Student: The target is an mRNA interferase from Ignavibacteria, with this sequence: MSSSKIYPKQCEIWKINLDPTLGSEMKKTRPVIIISNSIVNKSSLRIVVPLTGYKPDDDQWDWKIKITPDNINGLTKDSVVDALNIRSVSLDRFQQKLGVISVDKLLEIQNAVTMIIEEI

The starting design is a 75-residue minibinder: SQLDELERLFDEAVARAETPAGRISADFLRKSLAQARETGDDERALAFMRRHVERNRPYLSREVFERAMAIIDER

The predicted pose of the binder on its target:
């Protein structure tokens, strides 16, 4: 199956299959943003943040980042990243590229991840 | 206080940013400062803010970076 090899890259948004999952882990097929860098992306894994539908209550959380549809991201509705849902996933889960985010939006997401992991 | 001065600086920087990255970084610094204040330990909060200001140098205007470092280094 040599013709189906993919190489998901940082800033790309992909539809991926999250099942099977356990407990309160995010389930089903969802769009995700790849945040892992080119060095580690040489492996069969990607570090991603899943997207869900945006709700106004999300604005109260500093580590939730709103993503509005634009000309390059392929999204159809206001969406949100919750940095707490950061995840390592196999290339086997990847289905379809939807688009890309800007480097400015990547910076916002990187800051959100830093906020939840770095200790004062 | 130094933390009050940083807060005013970052509020100004968000409002007056000339680039998206500058606004995003200033906003992150503002939020990080709010979090650091909750420790009640100004010395620790200033050390934490120094690390973040230095990491964000590529995105901050020269003026904002230099003013932030000057405030952090006051004594």
């Amino acid at each position: 199956m040599s013709s189906s090899k993919i190489y998901p890259k940082q800033c790309e948004i992909w539809k991926i299959n999250l099942d099977p999952t356990l407990g309160s882990e995010m389930k089903k097929t969802r769009p995700v943003i790849i945040i892992s860098n080119s060095i580690v992306n040489k492996s069969s894994l990607r570090i991603v943040v899943p997207l869900t539908g945006y709700k106004p209550d999300d604005d109260q959380w500093d580590w939730k980042i709103k993503i509005t549809p634009d000309n390059i991201n392929g999204l159809t509705k206001d969406s949100v990243v919750d940095a707490l849902n950061i995840r390592s996933v196999s290339l086997d889960r990847f289905q379809q590229k939807l688009g890309v985010i800007s480097v400015d939006k990547l910076l916002e997401i990187q800051n959100a991840v830093t906020m939840i992991i770095e200790e004062i | 206080s130094q933390l009050d001065e940083l807060e005013r600086l970052f509020d100004e920087a968000v409002a007056r940013a000339e680039t998206p990255a500058g606004r995003i970084s200033a906003d992150f610094l503002r939020k990080s400062l709010a979090q650091a204040r909750e420790t009640g330990d100004d010395e620790r909060a200033l050390a934490f803010m120094r690390r973040h200001v230095e990491r964000n140098r590529p995105y901050l205007s020269r003026e904002v970076f230099e003013r932030a470092m000057a405030i952090i280094d006051e004594r």

Where does it sit on the target?

Tutor: It covers a target helix bearing Asp104, Leu107, Glu108, Asn111, Thr114 and Met115, the tail from Glu118 to Ile120, and Asp62 in a loop. The binder meets this acidic, partly hydrophobic site with its helices 2 and 3. All structures and binding effects here are computed rather than measured.

Student: Binder Ala21, in helix 2, grazes target Asp104 and Leu107. True or false: Ala21Tyr would boost affinity.

Tutor: False; predicted affinity drops sharply. Tyrosine still only grazes the same pair, so its bulk seems to add nothing, though the contacts don't explain so large a loss.

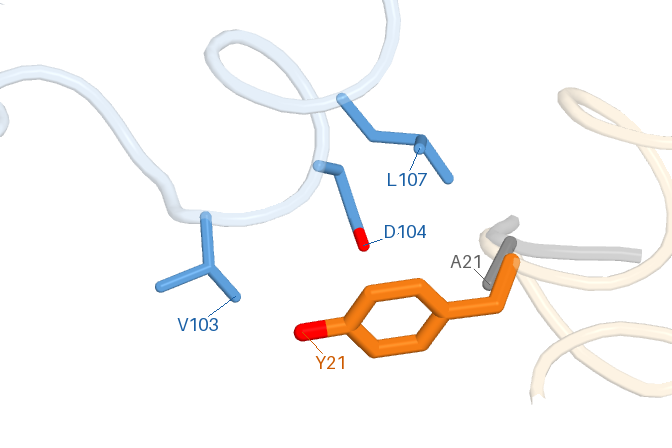
Ala21Tyr is shown near target Val103, Asp104 and Leu107, with the old side chain gray, the new one orange and target residues blue. In every panel, a dashed line is a polar contact in that particular model; the text follows the consensus of the predictions, so the two can differ.

Student: Binder Gln35, in helix 2, lightly brushes target Met115 and Ile120. Does Gln35His improve on the starting design?

Tutor: Yes, predicted binding improves, making this the current lead. Histidine hydrogen-bonds to target Asp62 and rests against it and Met115, while binder Phe48 and Arg51 gain contacts with target Glu119. The ring probably suits this spot by offering both a hydrogen-bond donor and a flat packing surface.

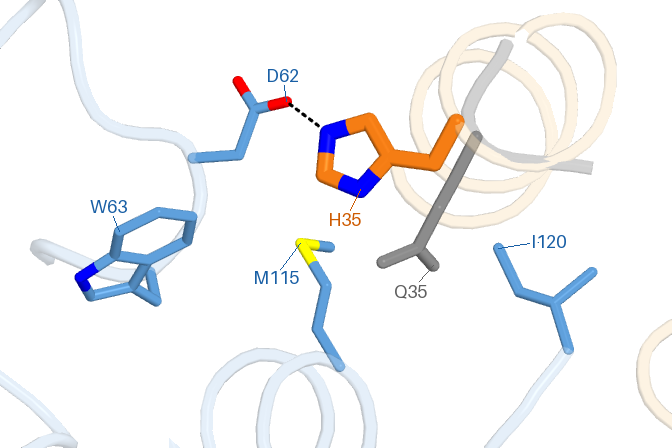
Gln35His is shown with target Asp62, Trp63, Met115 and Ile120.

Student: Binder Phe48, in helix 3, lies against target Glu118, Glu119 and Ile120. Is Phe48Asp favourable?

Tutor: No, it is predicted to be strongly unfavourable, and the binder cannot be placed reliably. Aspartate likely sacrifices the ring's packing while bringing negative charge beside two glutamates.

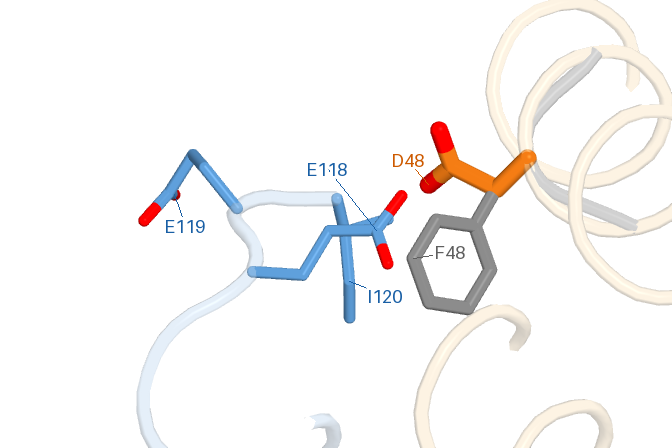
Phe48Asp is overlaid on the earlier design's pose beside target Glu118, Glu119 and Ile120.

Student: Binder Arg44, in helix 3, touches target Ile120 and hydrogen-bonds to its backbone. True or false: Arg44Phe would raise affinity.

Tutor: False; computed affinity falls steeply. Phenylalanine keeps the packing but cannot make the hydrogen bond, and binder Thr39, Phe48 and Arg51 each lose a contact with the target's tail. Arginine may hold that tail in position for its neighbours.

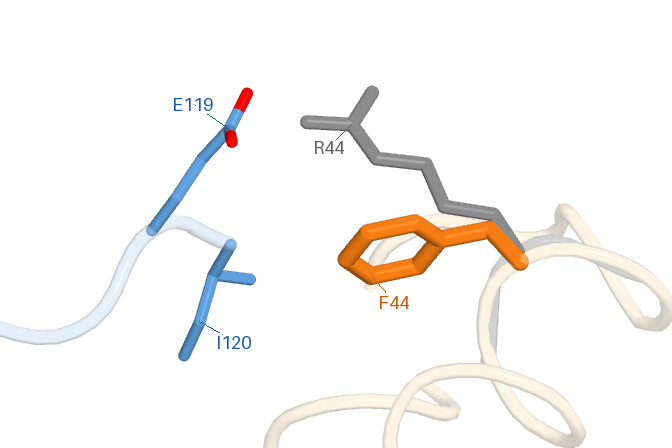
Arg44Phe is shown with target Glu119 and Ile120.

Student: Binder Lys31, in helix 2, rests against target Asp62. Does Lys31Arg bind better than the current lead?

Tutor: No, modelled binding declines. Arginine keeps the contact and even adds a salt bridge to Asp62, so the contacts don't account for the decline. An extra charge pair is no guarantee of a gain.

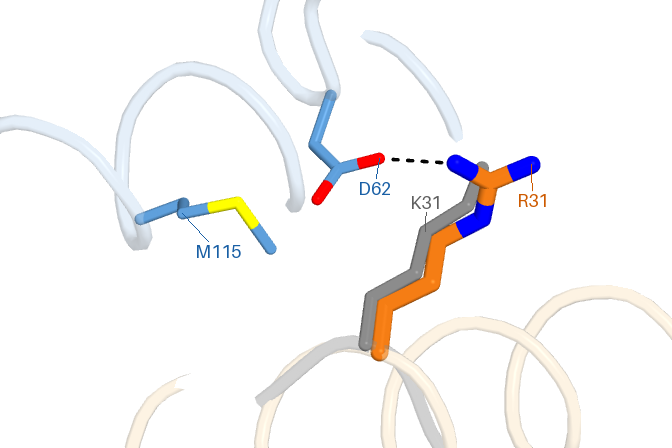
Lys31Arg is shown with target Asp62 and Met115.

Student: Back at binder Arg44, with its hydrogen bond to target Ile120, is Arg44Val a favourable substitution?

Tutor: No, the prediction is unfavourable. Valine scarcely reaches Ile120, and binder Phe48 and Arg51 lose their contacts with target Glu119. A short nonpolar side chain probably cannot secure the tail.

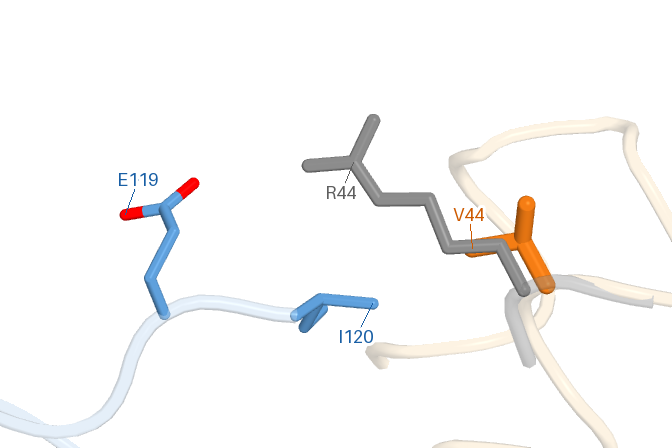
Arg44Val is shown with target Glu119 and Ile120.

Student: Binder Asn56, in helix 3, has no lasting contact with the target. True or false: Asn56Gln would boost affinity.

Tutor: True, predicted affinity rises, and Gln56 joins His35 in the current lead. Glutamine hydrogen-bonds to target Asn111, and binder His52 gains packing against target Glu118. The extra methylene likely lets the same amide group reach a partner.

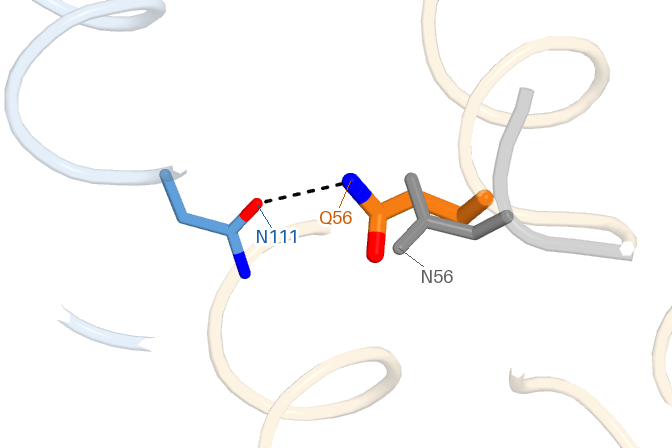
Asn56Gln is shown with target Asn111.

Student: In this lead, binder Arg44 still packs against target Ile120 and bonds to its backbone. Does Arg44Val improve binding here?

Tutor: No, computed binding declines again. Valine does pack against Ile120 this time, but the hydrogen bond is gone and binder Phe48 loses touch with target Glu118. Hydrophobic contact alone seems a poor replacement for arginine's polar tip.

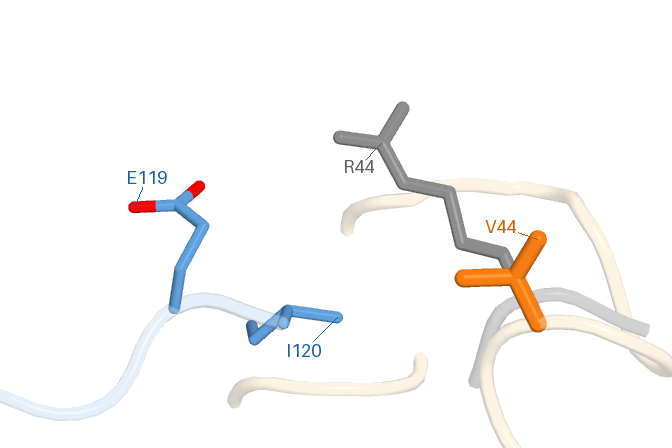
Arg44Val is shown beside target Glu119 and Ile120.

Student: Binder Tyr59, in helix 3, leans on target Leu107. Is Tyr59Met favourable?

Tutor: No, it is modelled as unfavourable. Methionine also meets Leu107, so the contacts leave the cause open. A rigid ring may cover the leucine better than a flexible chain does.

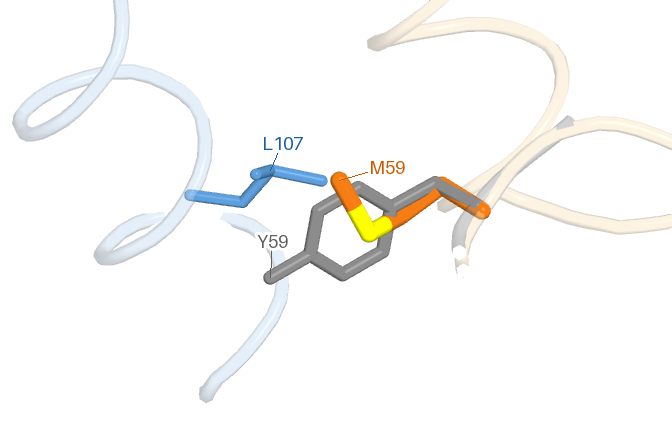
Tyr59Met is shown with target Leu107.

Student: Binder Ala36, in helix 2, just brushes target Ile120. True or false: Ala36Tyr would increase affinity.

Tutor: False; expected affinity goes down. Tyrosine only skims target Glu118, while binder Arg51 loses its bond to the target Glu119 backbone and binder His52 its packing against Glu118. The larger side chain may nudge the tail out of place.

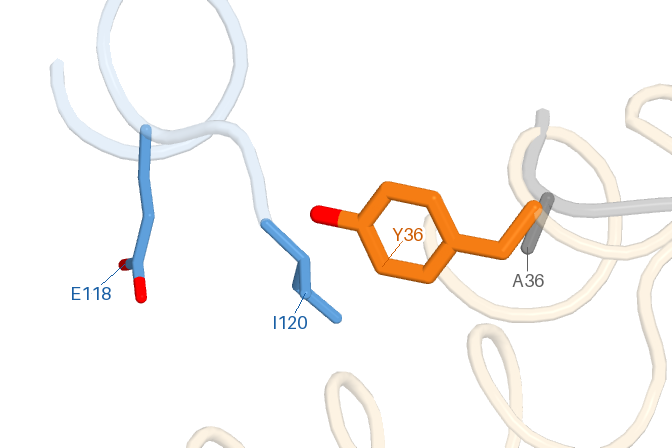
Ala36Tyr is shown with target Glu118 and Ile120.

Student: The next trial, Lys31Tyr, replaces the binder lysine lying against target Asp62. Does binding improve over the current lead?

Tutor: No, predicted binding declines greatly. Tyrosine contacts target Asp62 and Met115, but binder His35 loses its hydrogen bond to Asp62 and picks up target Ile120. Binder Phe48 and Arg51 also let go of target Glu119. The ring apparently disturbs more than it contributes.

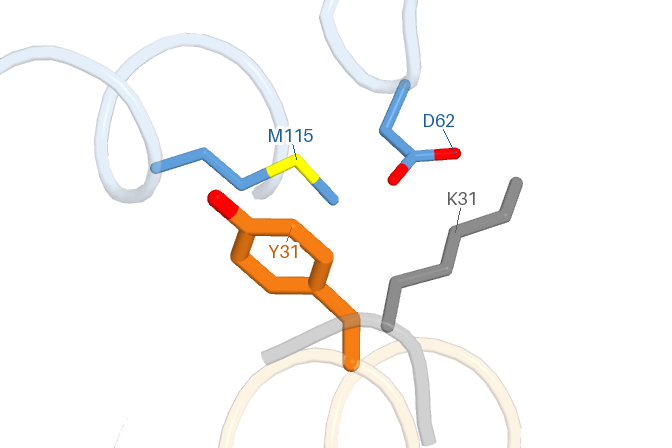
Lys31Tyr is shown with target Asp62 and Met115.

Student: What about Tyr59Gly, where the binder's ring meets target Leu107? Is that favourable?

Tutor: No, it is computed to be highly unfavourable. Glycine makes no stable target contact, and binder His52 stops packing against target Glu118. Methionine keeps the Leu107 contact and costs less, suggesting that this packing matters; glycine may also weaken the helix.

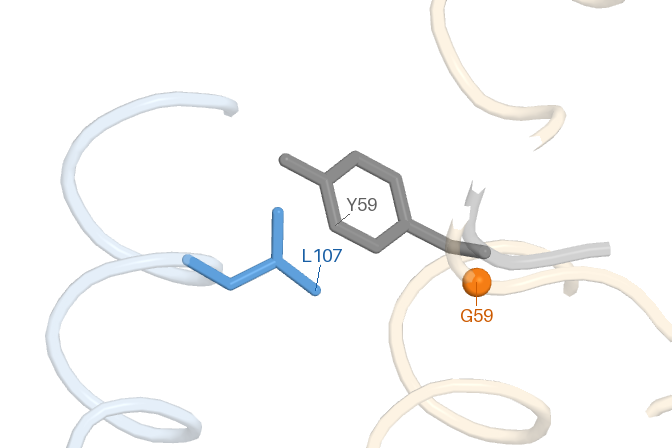
Tyr59Gly is shown with target Leu107.

Student: Binder Arg55, in helix 3, forms a salt bridge with target Glu118. True or false: Arg55Lys would boost affinity.

Tutor: False; predicted affinity stays about level, and the current lead keeps arginine. Lysine makes the same salt bridge, so positive charge probably matters more here than the group carrying it.

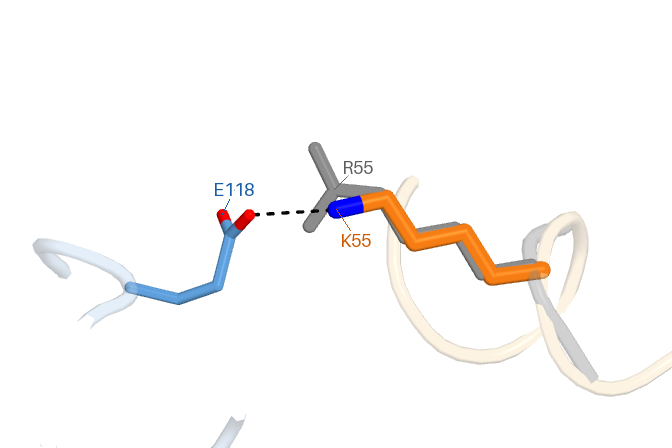
Arg55Lys is shown with target Glu118.

Student: Binder Ile24, in helix 2, nestles among target Asp104, Leu107 and Glu108. Does Ile24Ser bind better than the current lead?

Tutor: No, modelled binding is much weaker. Serine retains only a faint contact with Glu108. Binder Phe28 also loses packing against target Thr114, as does binder His52 against target Glu118. A small polar residue likely leaves this patch underfilled.

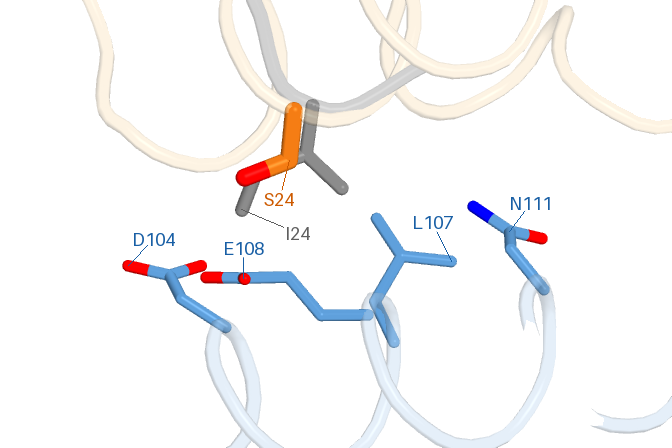
Ile24Ser is shown with target Asp104, Leu107, Glu108 and Asn111.

Student: At that same isoleucine, against target Asp104, Leu107 and Glu108, is Ile24Tyr favourable?

Tutor: No, the prediction is very unfavourable, with no trustworthy bound arrangement. Tyrosine may be too bulky; together with serine, it suggests a space suited to a medium-sized hydrophobic residue.

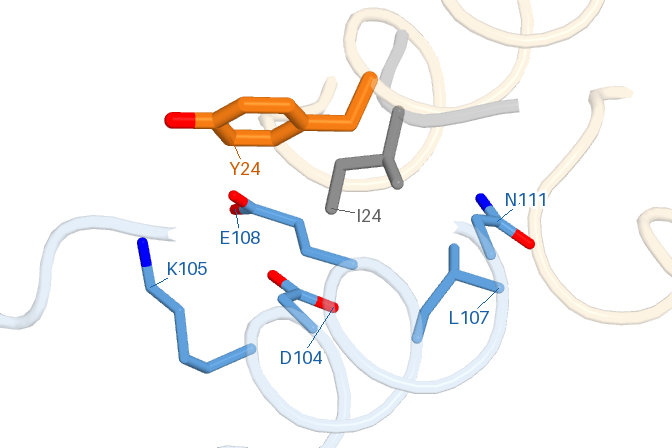
Ile24Tyr is shown with target Asp104, Lys105, Leu107, Glu108 and Asn111.

Student: Binder Ser25, in helix 2, makes no consistent target contact. True or false: Ser25Phe would raise affinity.

Tutor: False; computed affinity drops substantially. Phenylalanine reaches target Leu107, but binder Ile24 and Tyr59 both lose that residue, and binder Gln56 loses its bond to target Asn111. The ring seems to crowd out established partners.

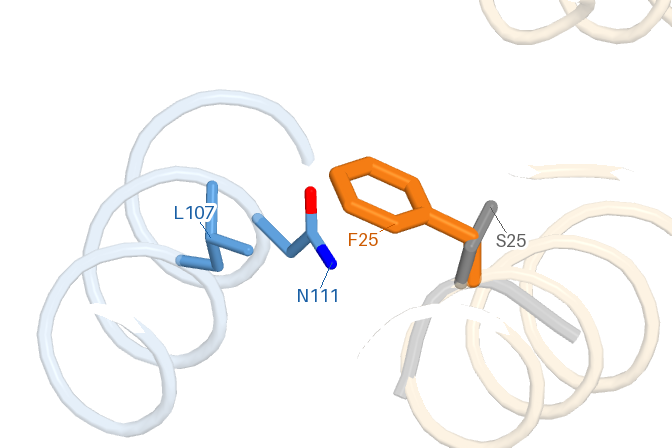
Ser25Phe is shown with target Leu107 and Asn111.

Student: Returning to binder Lys31 and its contact with target Asp62, does Lys31Ser improve on the current lead?

Tutor: No, predicted binding declines sharply. Serine hardly reaches target Asp62 or Met115, and binder Phe28 loses target Thr114. With arginine and tyrosine also faring worse, lysine may offer the best combination of reach, slimness and charge among those tried.

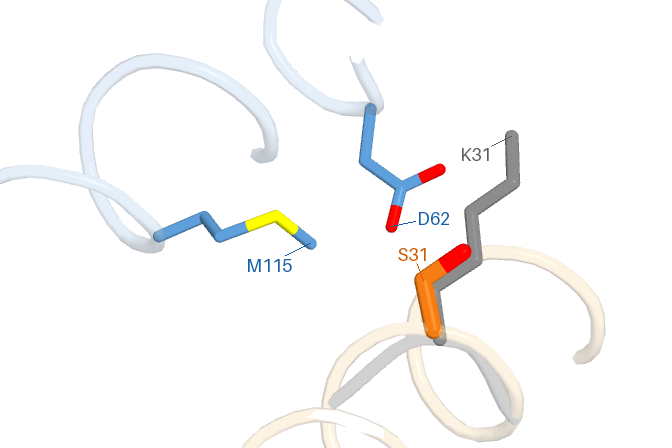
Lys31Ser is shown with target Asp62 and Met115.

Student: Binder Phe48 lies along target Glu118, Glu119 and Ile120. Is Phe48Tyr favourable?

Tutor: Yes, it is predicted to be favourable and enters the current lead. Tyrosine keeps all three contacts, although binder Phe28 loses target Thr114. The contacts don't explain the gain; perhaps the hydroxyl suits the polar surroundings while the ring preserves packing.

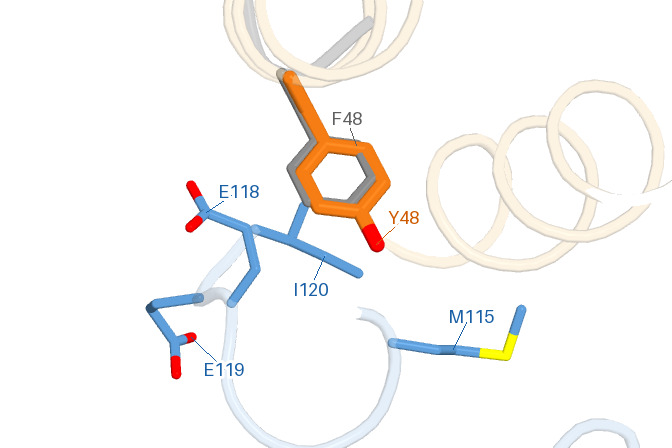
Phe48Tyr is shown with target Met115, Glu118, Glu119 and Ile120.

Student: Which design comes out best overall?

Tutor: The one carrying Gln35His + Phe48Tyr + Asn56Gln, which has a confidently modelled interface and is predicted to bind far better than the start. Its sequence is: SQLDELERLFDEAVARAETPAGRISADFLRKSLAHARETGDDERALAYMRRHVERQRPYLSREVFERAMAIIDER

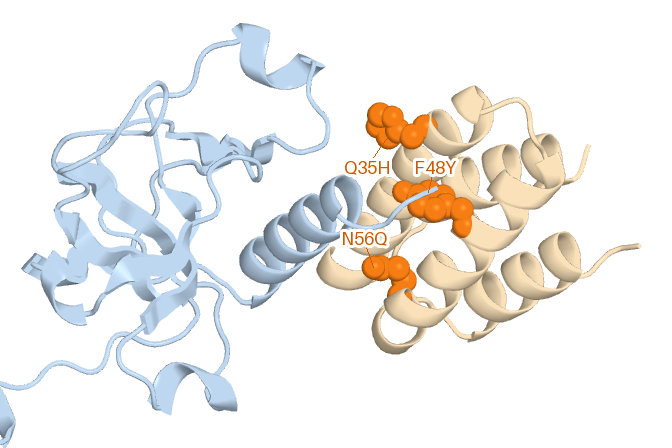
The whole final complex is shown with the target pale blue, the binder pale orange and side chains that differ from the start as orange spheres.

Student: So what does this target want from a binder?

Tutor: Along the target helix, the predictions favour close hydrophobic packing around Leu107, from isoleucine at binder position 24 and an aromatic ring at 59, plus a glutamine at 56 long enough to reach target Asn111. Beside target Asp62, they favour lysine at binder position 31 and a hydrogen-bonding histidine at 35.

For the target's acidic tail, they favour arginine at binder position 44, which in the final design also forms a salt bridge with target Glu119, an aromatic ring at 48, preferably tyrosine, and either arginine or lysine at 55. Binder Pro20, Phe28, Thr39, Arg51 and His52 also line the interface, but no trial tests them.

The predictions argue against negative charge at binder position 48, nonpolar replacements at 44, small side chains at 24, 31 or 59, and bulky rings at 21, 24, 25, 31 or 36. They favour modest substitutions that add polar groups or extend their reach while preserving the main packing.